The starting design is an 86-residue minibinder that rests two helices and their connecting loop against a bacterial nucleoside 2-deoxyribosyltransferase.

Target sequence: MAIVLKPPSALPTSKTLPTIFLAGSIEMGSAIDWQAEIAQELAADDVLLLNPRRDAWDSSWAQTIDNPLFRGQVEWELDGLALADLIIIYFAPQTQSPISLLELGLFAGSGKLLVCCPAGFWRKGNVDIVCARYQIPQVASLEALIAACKRLAKD

Starting binder: SIEDLIDIDPDDPNLTDDEKSDLKNAVYASTNPKLPAQLIKFTLEIFEKYYRDLAKSDPKNAKKYLKIAKAYKKLRKKALALKAKQ

The predicted pose of the binder on its target:
Amino acid sequence: MAIVLKPPSALPTSKTLPTIFLAGSIEMGSAIDWQAEIAQELAADDVLLLNPRRDAWDSSWAQTIDNPLFRGQVEWELDGLALADLIIIYFAPQTQSPISLLELGLFAGSGKLLVCCPAGFWRKGNVDIVCARYQIPQVASLEALIAACKRLAKD
Amino acid sequence: SIEDLIDIDPDDPNLTDDEKSDLKNAVYASTNPKLPAQLIKFTLEIFEKYYRDLAKSDPKNAKKYLKIAKAYKKLRKKALALKAKQ
């Protein structure tokens, strides 16, 4: 049975399940809700999914360090990325996803990234070169990314 | 060596640009000492299955797709053997 944690729910201090962070494109609703699709596909698997995509994002929030709600979101994401056994990053077509690009850089050397960057992502060339340099595995599609998550959840 | 890890020339002109890029990335990732063996295993199994399924659905290109699938299978076996030595 999969457990999905979203901000602001507390992150565990120790892991009892394989833990996957679902990083990638959100783009204020213009990106498909691929995190929900992954959660549905993994529902029967014994895994903890860290999903940074809020159900109720208020776009009027000041996105500054002085806003405790925004700061809490960012800190949850950074702590979740550090906690996870696997970080997937999905770069959805026709998105820019600047925070996902930042997270790719922050964790490029971690050995726990799996990237999916299909054609149509505006900086696919940069992503591919970084993945080659840092020896980061890629899969070619969201369907392949879901399949990888299912296989890793069972181990 | 990269060439020892697969039976296919990753610059073979019969491969599309995406097929070449995916094979090269898979070779690079498979030699990363920080990656868990399970992650390597499952990503390469997924690529192998994808191309075996393509061979079934596109008989005109099936010979090429099966060659690519076998390359991913061979890479998986060699990469896991190298991991066991680390």

On the binder's second helix and the following loop, Asn25, Tyr28, Thr31 and Asn32 form hydrogen bonds along the target segment from Gln135 to Gln138. Its third helix lays Leu39, Phe42, Thr43, Ile46 and Phe47 on a largely nonpolar surface, while Glu45 forms a salt bridge with target Arg151. All binding outcomes here are computed from predicted structures, and nothing is measured. Each mutant of the binder is made from, and compared with, the reference, meaning the best design so far.

## Mutant 1: N25E and F47V

With N25E and F47V in place, predicted binding falls sharply. In the reference, binder Asn25 hydrogen-bonds to the backbone of target Ile136 and Gln138, and binder Phe47 rests on target Val139. The mutant cannot be placed reliably, and the effects of the two mutations cannot be separated.

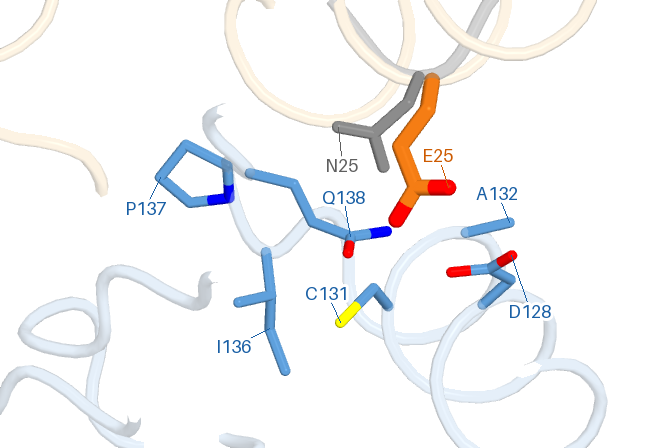
N25E overlaid on the reference pose, with the old side chain gray, the new one orange, and target residues including Ile136 and Gln138 blue. Dashes in these pictures mark polar contacts in a single prediction; a bond that most other predictions lack is treated as absent in the text.

## Mutant 2: N25Y and N32K

N25Y and N32K produce much looser modelled binding than the reference. Both binder asparagines originally hydrogen-bond to the target backbone, Asn32 at Gln135. A bulky ring and a long cation may be poor substitutes for short amides, though no dependable pose shows which matters.

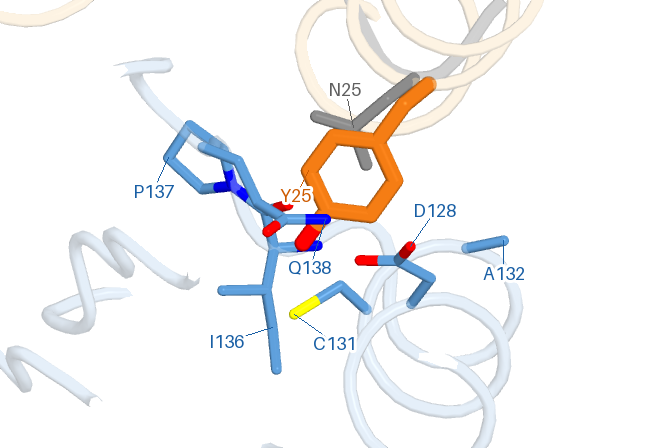
N25Y overlaid on the reference pose, near target Ile136, Pro137 and Gln138.

## Mutant 3: Y28N and L39I

If the binder acquires Y28N and L39I, the complex is expected to be far less stable. Binder Tyr28 lies against target Ala132, and binder Leu39 against target Leu86 and Pro137. Removing the ring or moving the leucine's branch point could spoil this packing, but the new contacts are uncertain.

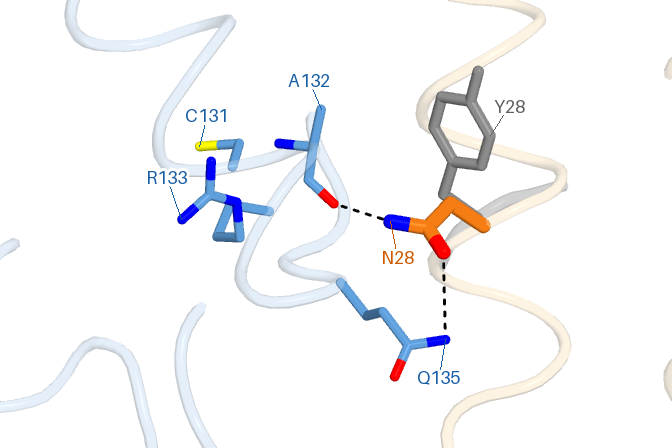
Y28N beside target Ala132 and Gln135.

## Mutant 4: T43E and E45S

Where T43E and E45S are made, computed affinity drops steeply, and no clear binding mode emerges. The first puts a charge where threonine meets nonpolar target Leu114 and Val139, and the second removes the charge paired with target Arg151. Either could be costly.

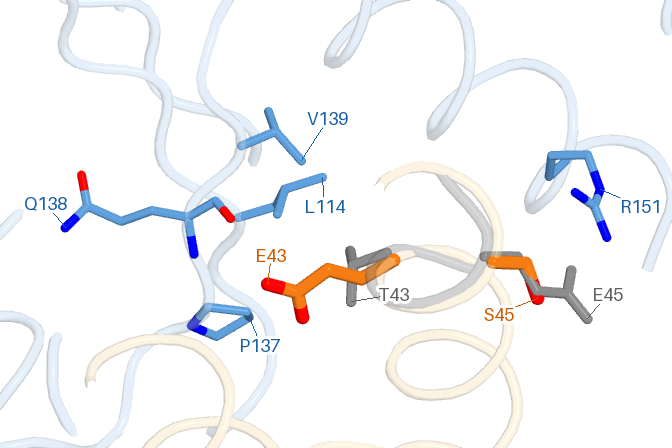
T43E and E45S overlaid on the reference pose, with target Leu114, Val139 and Arg151.

## Mutant 5: N32S and P36Q

N32S and P36Q leave a much weaker predicted binder, whose position on the target is unresolved. Serine may be too short to keep the bond from binder Asn32 to the backbone of target Gln135. Binder Pro36 only grazes target Gly111, but its rigid ring may help shape the loop.

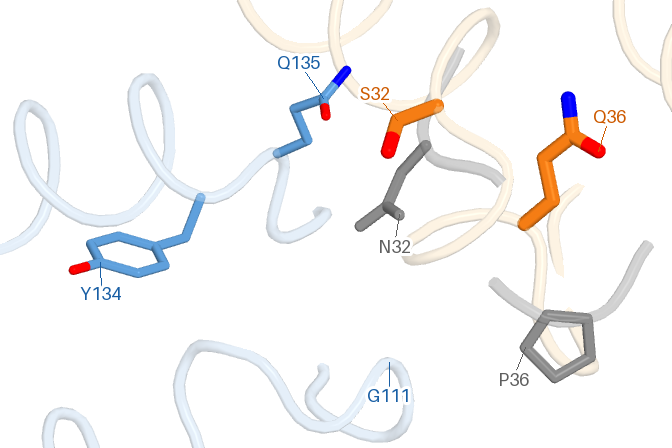
N32S and P36Q overlaid on the reference pose, near target Gly111, Tyr134 and Gln135.

## Mutant 6: L39F

Carrying L39F, the binder is predicted to bind far worse than the reference. Both side chains are nonpolar, so the site by target Leu86 and Pro137 probably requires leucine's particular shape. There is no trustworthy pose to show how the ring would sit.

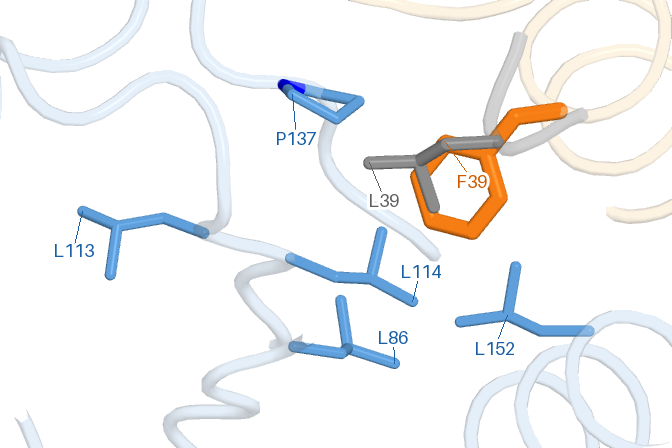
L39F among target Leu86, Leu114, Pro137 and Leu152.

## Mutant 7: Y28R

With Y28R in place, modelled binding falls steeply and the pose becomes uncertain. Binder Tyr28 bonds to target Gln135 through its backbone, which arginine could also do. The loss therefore more likely reflects the tyrosine side chain's fit against target Ala132.

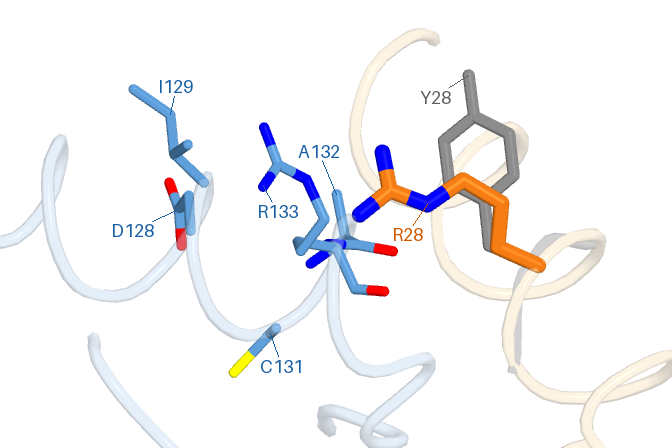
Y28R overlaid on the reference pose, near target Asp128, Ala132 and Arg133.

## Mutant 8: F47E

F47E produces tighter predicted binding, and this mutant replaces the starting design as the reference. Phenylalanine packs against target Val139, whereas glutamate only brushes target Gln138, Val139 and Ala140. Binder Asn25 also loses its contacts with target Gln138. These changes do not explain the gain.

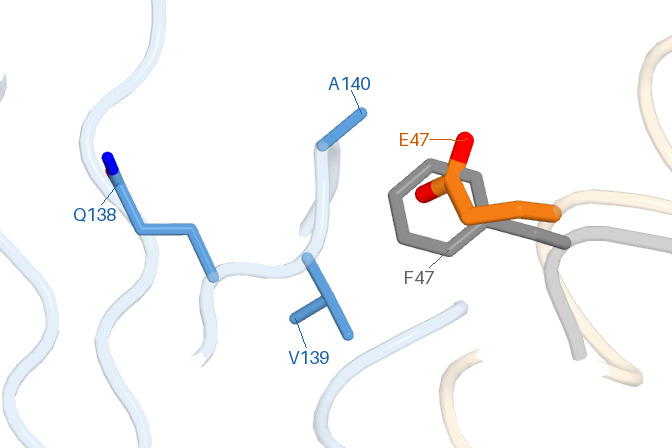
F47E beside target Gln138, Val139 and Ala140.

## Mutant 9: Y28E

Once the binder acquires Y28E, the complex is expected to be less stable. Its geometry is not reliably defined, but a carboxylate seems a poor replacement for the ring lying on target Ala132. Side chains of either charge thus rank below tyrosine here.

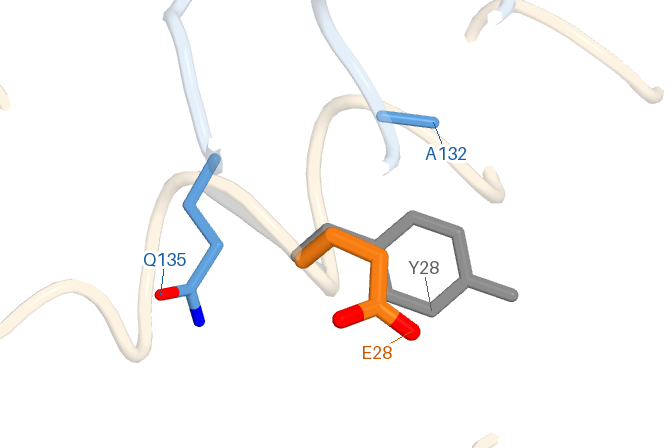
Y28E with target Ala132 and Gln135.

## Mutant 10: K41E

Where K41E is made, computed affinity slips. Binder Lys41 sits near target Arg151, so reversing its charge might seem helpful, yet the glutamate hardly reaches the arginine. Binder Leu39 also loses contact with target Pro137 and Leu152, and binder Phe42 with target Asp155. That lost packing may outweigh any relief of repulsion.

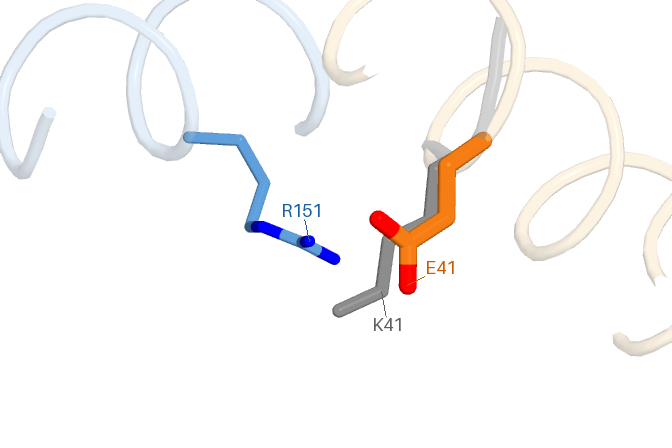
K41E near target Arg151.

## Mutant 11: N25Q and Y28W

N25Q and Y28W leave the binder far weaker in prediction, with no settled pose. Both keep similar chemistry while adding size. The longer amide may miss the backbone of target Ile136, or the larger ring may fit poorly on target Ala132.

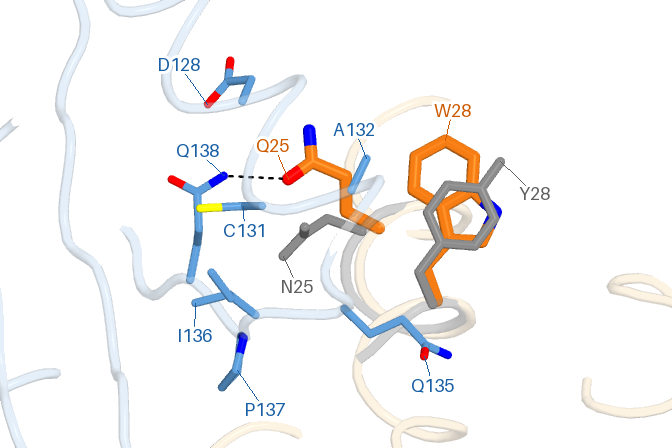
N25Q and Y28W with target Ala132, Gln135 and Ile136.

## Mutant 12: L39G and E45F

Carrying L39G and E45F, the binder is modelled to bind much worse than the reference. Glycine removes the side chain that meets target Leu86, Pro137 and Leu152, and phenylalanine cannot form a salt bridge with target Arg151. Both losses may contribute, although the mutant's arrangement is unclear.

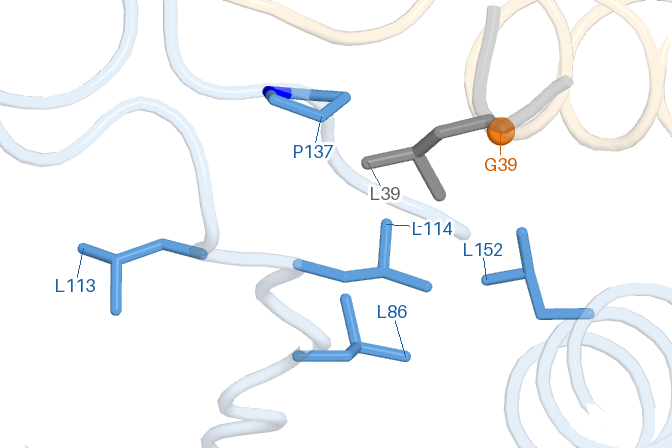
L39G overlaid on the reference pose, among target Leu86, Pro137 and Leu152.

## Mutant 13: A29I

With A29I in place, predicted binding drops by a wide margin. Binder Ala29 sits directly against target Pro137, where a larger, branched side chain plausibly holds the second helix away. No reliable structure is available to confirm this.

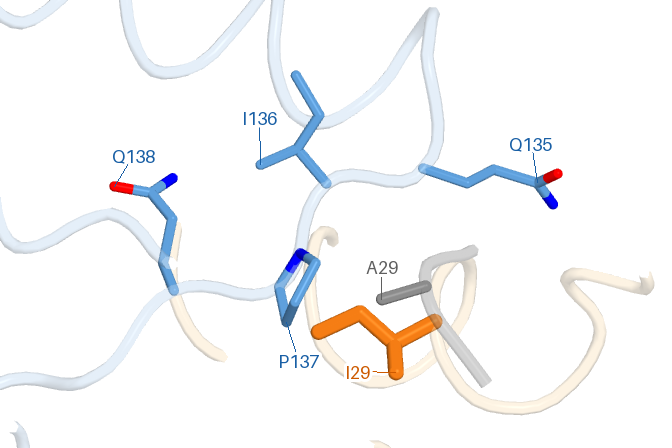
A29I beside target Gln135, Ile136, Pro137 and Gln138.

## Mutant 14: E45Y

E45Y produces looser computed binding than the reference. Although the tyrosine's placement is uncertain, a neutral ring cannot keep the salt bridge to target Arg151. As a single mutation, it suggests that this charge pair contributes to the interface.

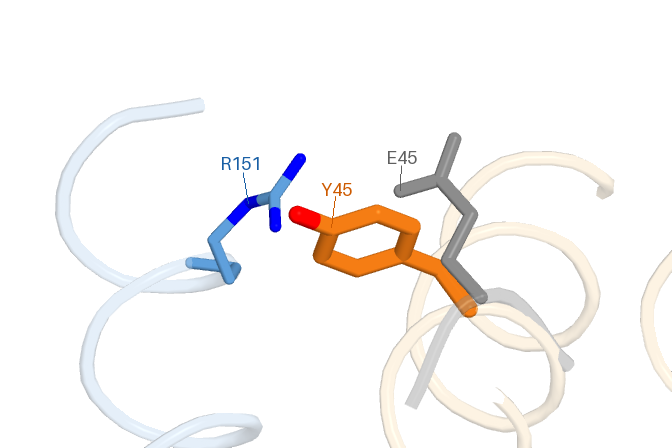
E45Y near target Arg151.

## Mutant 15: Q38V

If the binder acquires Q38V, the modelled complex is less stable. Glutamine lies against target Asp155, and valine keeps that contact while adding target Leu152. The extra packing does not account for the result, but a polar amide may be a better neighbour for the aspartate.

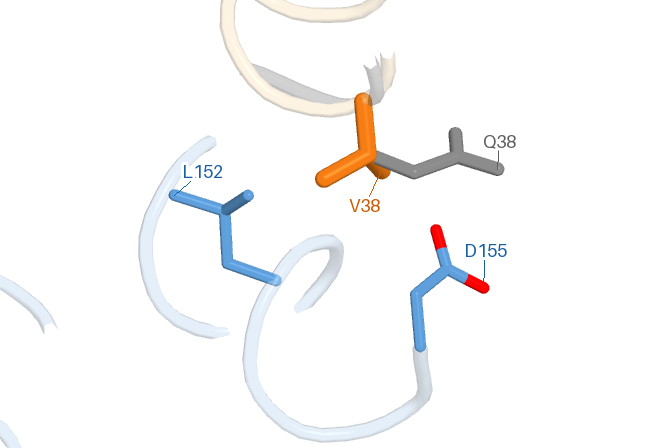
Q38V with target Leu152 and Asp155.

## Mutant 16: F42I and K49E

Where F42I and K49E are made, predicted affinity climbs steeply, and both join F47E in the reference. Binder Ile42 keeps the phenylalanine's contacts with target Arg151 and Leu152 and exchanges target Asp155 for nonpolar Ala148. Binder Lys49 has no steady partner, whereas Glu49 forms a salt bridge with target Arg151. Better-matched packing, the new charge pair or both may be responsible.

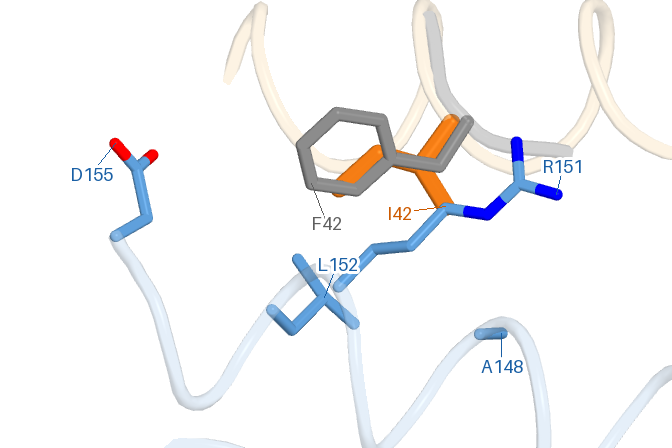
F42I among target Ala148, Arg151, Leu152 and Asp155.

## Mutant 17: I46A

I46A leaves a stronger predicted binder and is carried forward. Alanine still meets target Ala147 and Ala148 but no longer reaches Ala144. Binder Leu39, Glu45 and Glu47 gain packing against target Lys112, Arg151 and Val139, respectively. Meanwhile, binder Leu39 leaves target Pro137 and Leu152, and binder Leu35 leaves target Gly111. The smaller side chain may let the third helix settle differently on this alanine-rich face.

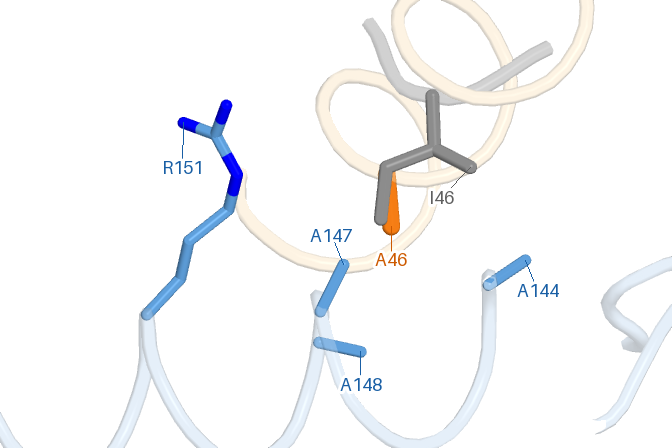
I46A facing target Ala144, Ala147 and Ala148.

## Mutant 18: P10L and T43W

Carrying P10L and T43W, the binder is expected to bind better, and it becomes the reference. Binder Trp43 retains the threonine's contact with target Leu114, extends to target Pro137 and hydrogen-bonds to the backbone of target Gln138. Binder Ala29 shifts from target Pro137 to Gln135, binder Leu35 regains target Gly111, and binder Leu39 loses target Leu86. Binder position 10 has no steady target contact before or after, so tryptophan is the likelier contributor, although neither mutation is tested alone.

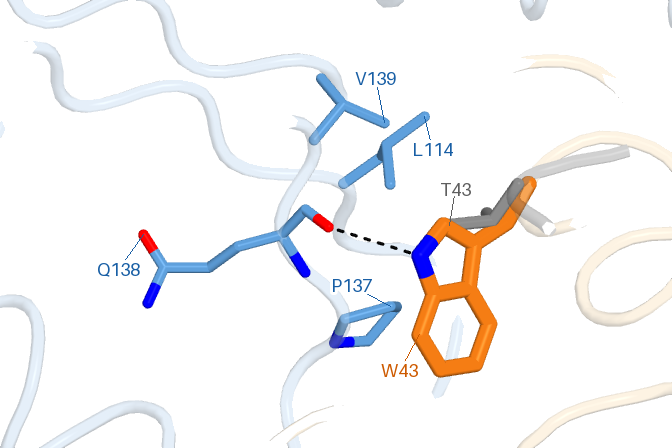
T43W with target Leu114, Pro137, Gln138 and Val139.

## The final design

Mutant 18 ranks highest overall, with predicted binding far better than that of the starting design. It carries P10L, F42I, T43W, I46A, F47E and K49E.

Final binder: SIEDLIDIDLDDPNLTDDEKSDLKNAVYASTNPKLPAQLIKIWLEAEEEYYRDLAKSDPKNAKKYLKIAKAYKKLRKKALALKAKQ

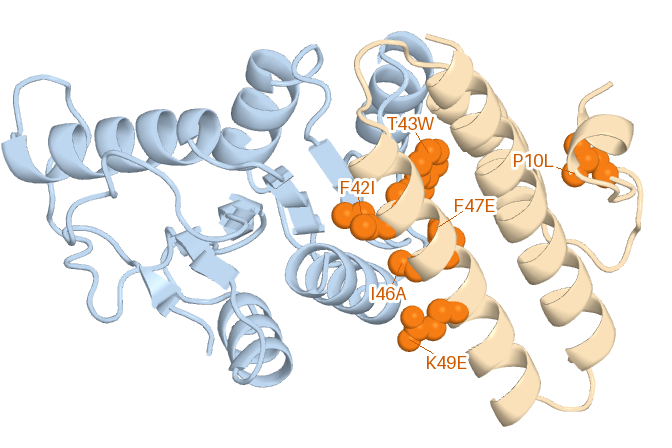
The final complex, with the target pale blue, the binder pale orange and the side chains that differ from the start as orange spheres.

## What the predictions favor

Around target Gln135, the predictions favor keeping the binder's original hydrogen bonds, made by Thr31, Asn32 and the backbone of Tyr28. Tyrosine is preferred to charged residues at binder position 28, and alanine to bulkier isoleucine at 29. Keeping binder Asn25 and Asn32 is prudent, though their replacements are tested only alongside other mutations.

Along the binder's third helix, nonpolar side chains need to be sized to each site. The favored set is leucine at 39, isoleucine at 42 against target Leu152, tryptophan at 43 over target Leu114 and Pro137, and alanine at 46 opposite target Ala147 and Ala148. Polar binder residues border this strip: Gln38 hydrogen-bonds to target Asp155, Glu47 bonds to the backbone of target Ala140, and Glu45 and Glu49 pair with target Arg151. The support for binder Ile42, Trp43 and Glu49 comes from double mutants.

The predictions argue against reshaping binder Leu39, crowding position 29, replacing Gln38 with a nonpolar residue or removing the acid at 45. Negative charge near target Arg151 appears useful where it can form a salt bridge, as it does from binder positions 45 and 49 but not from 41.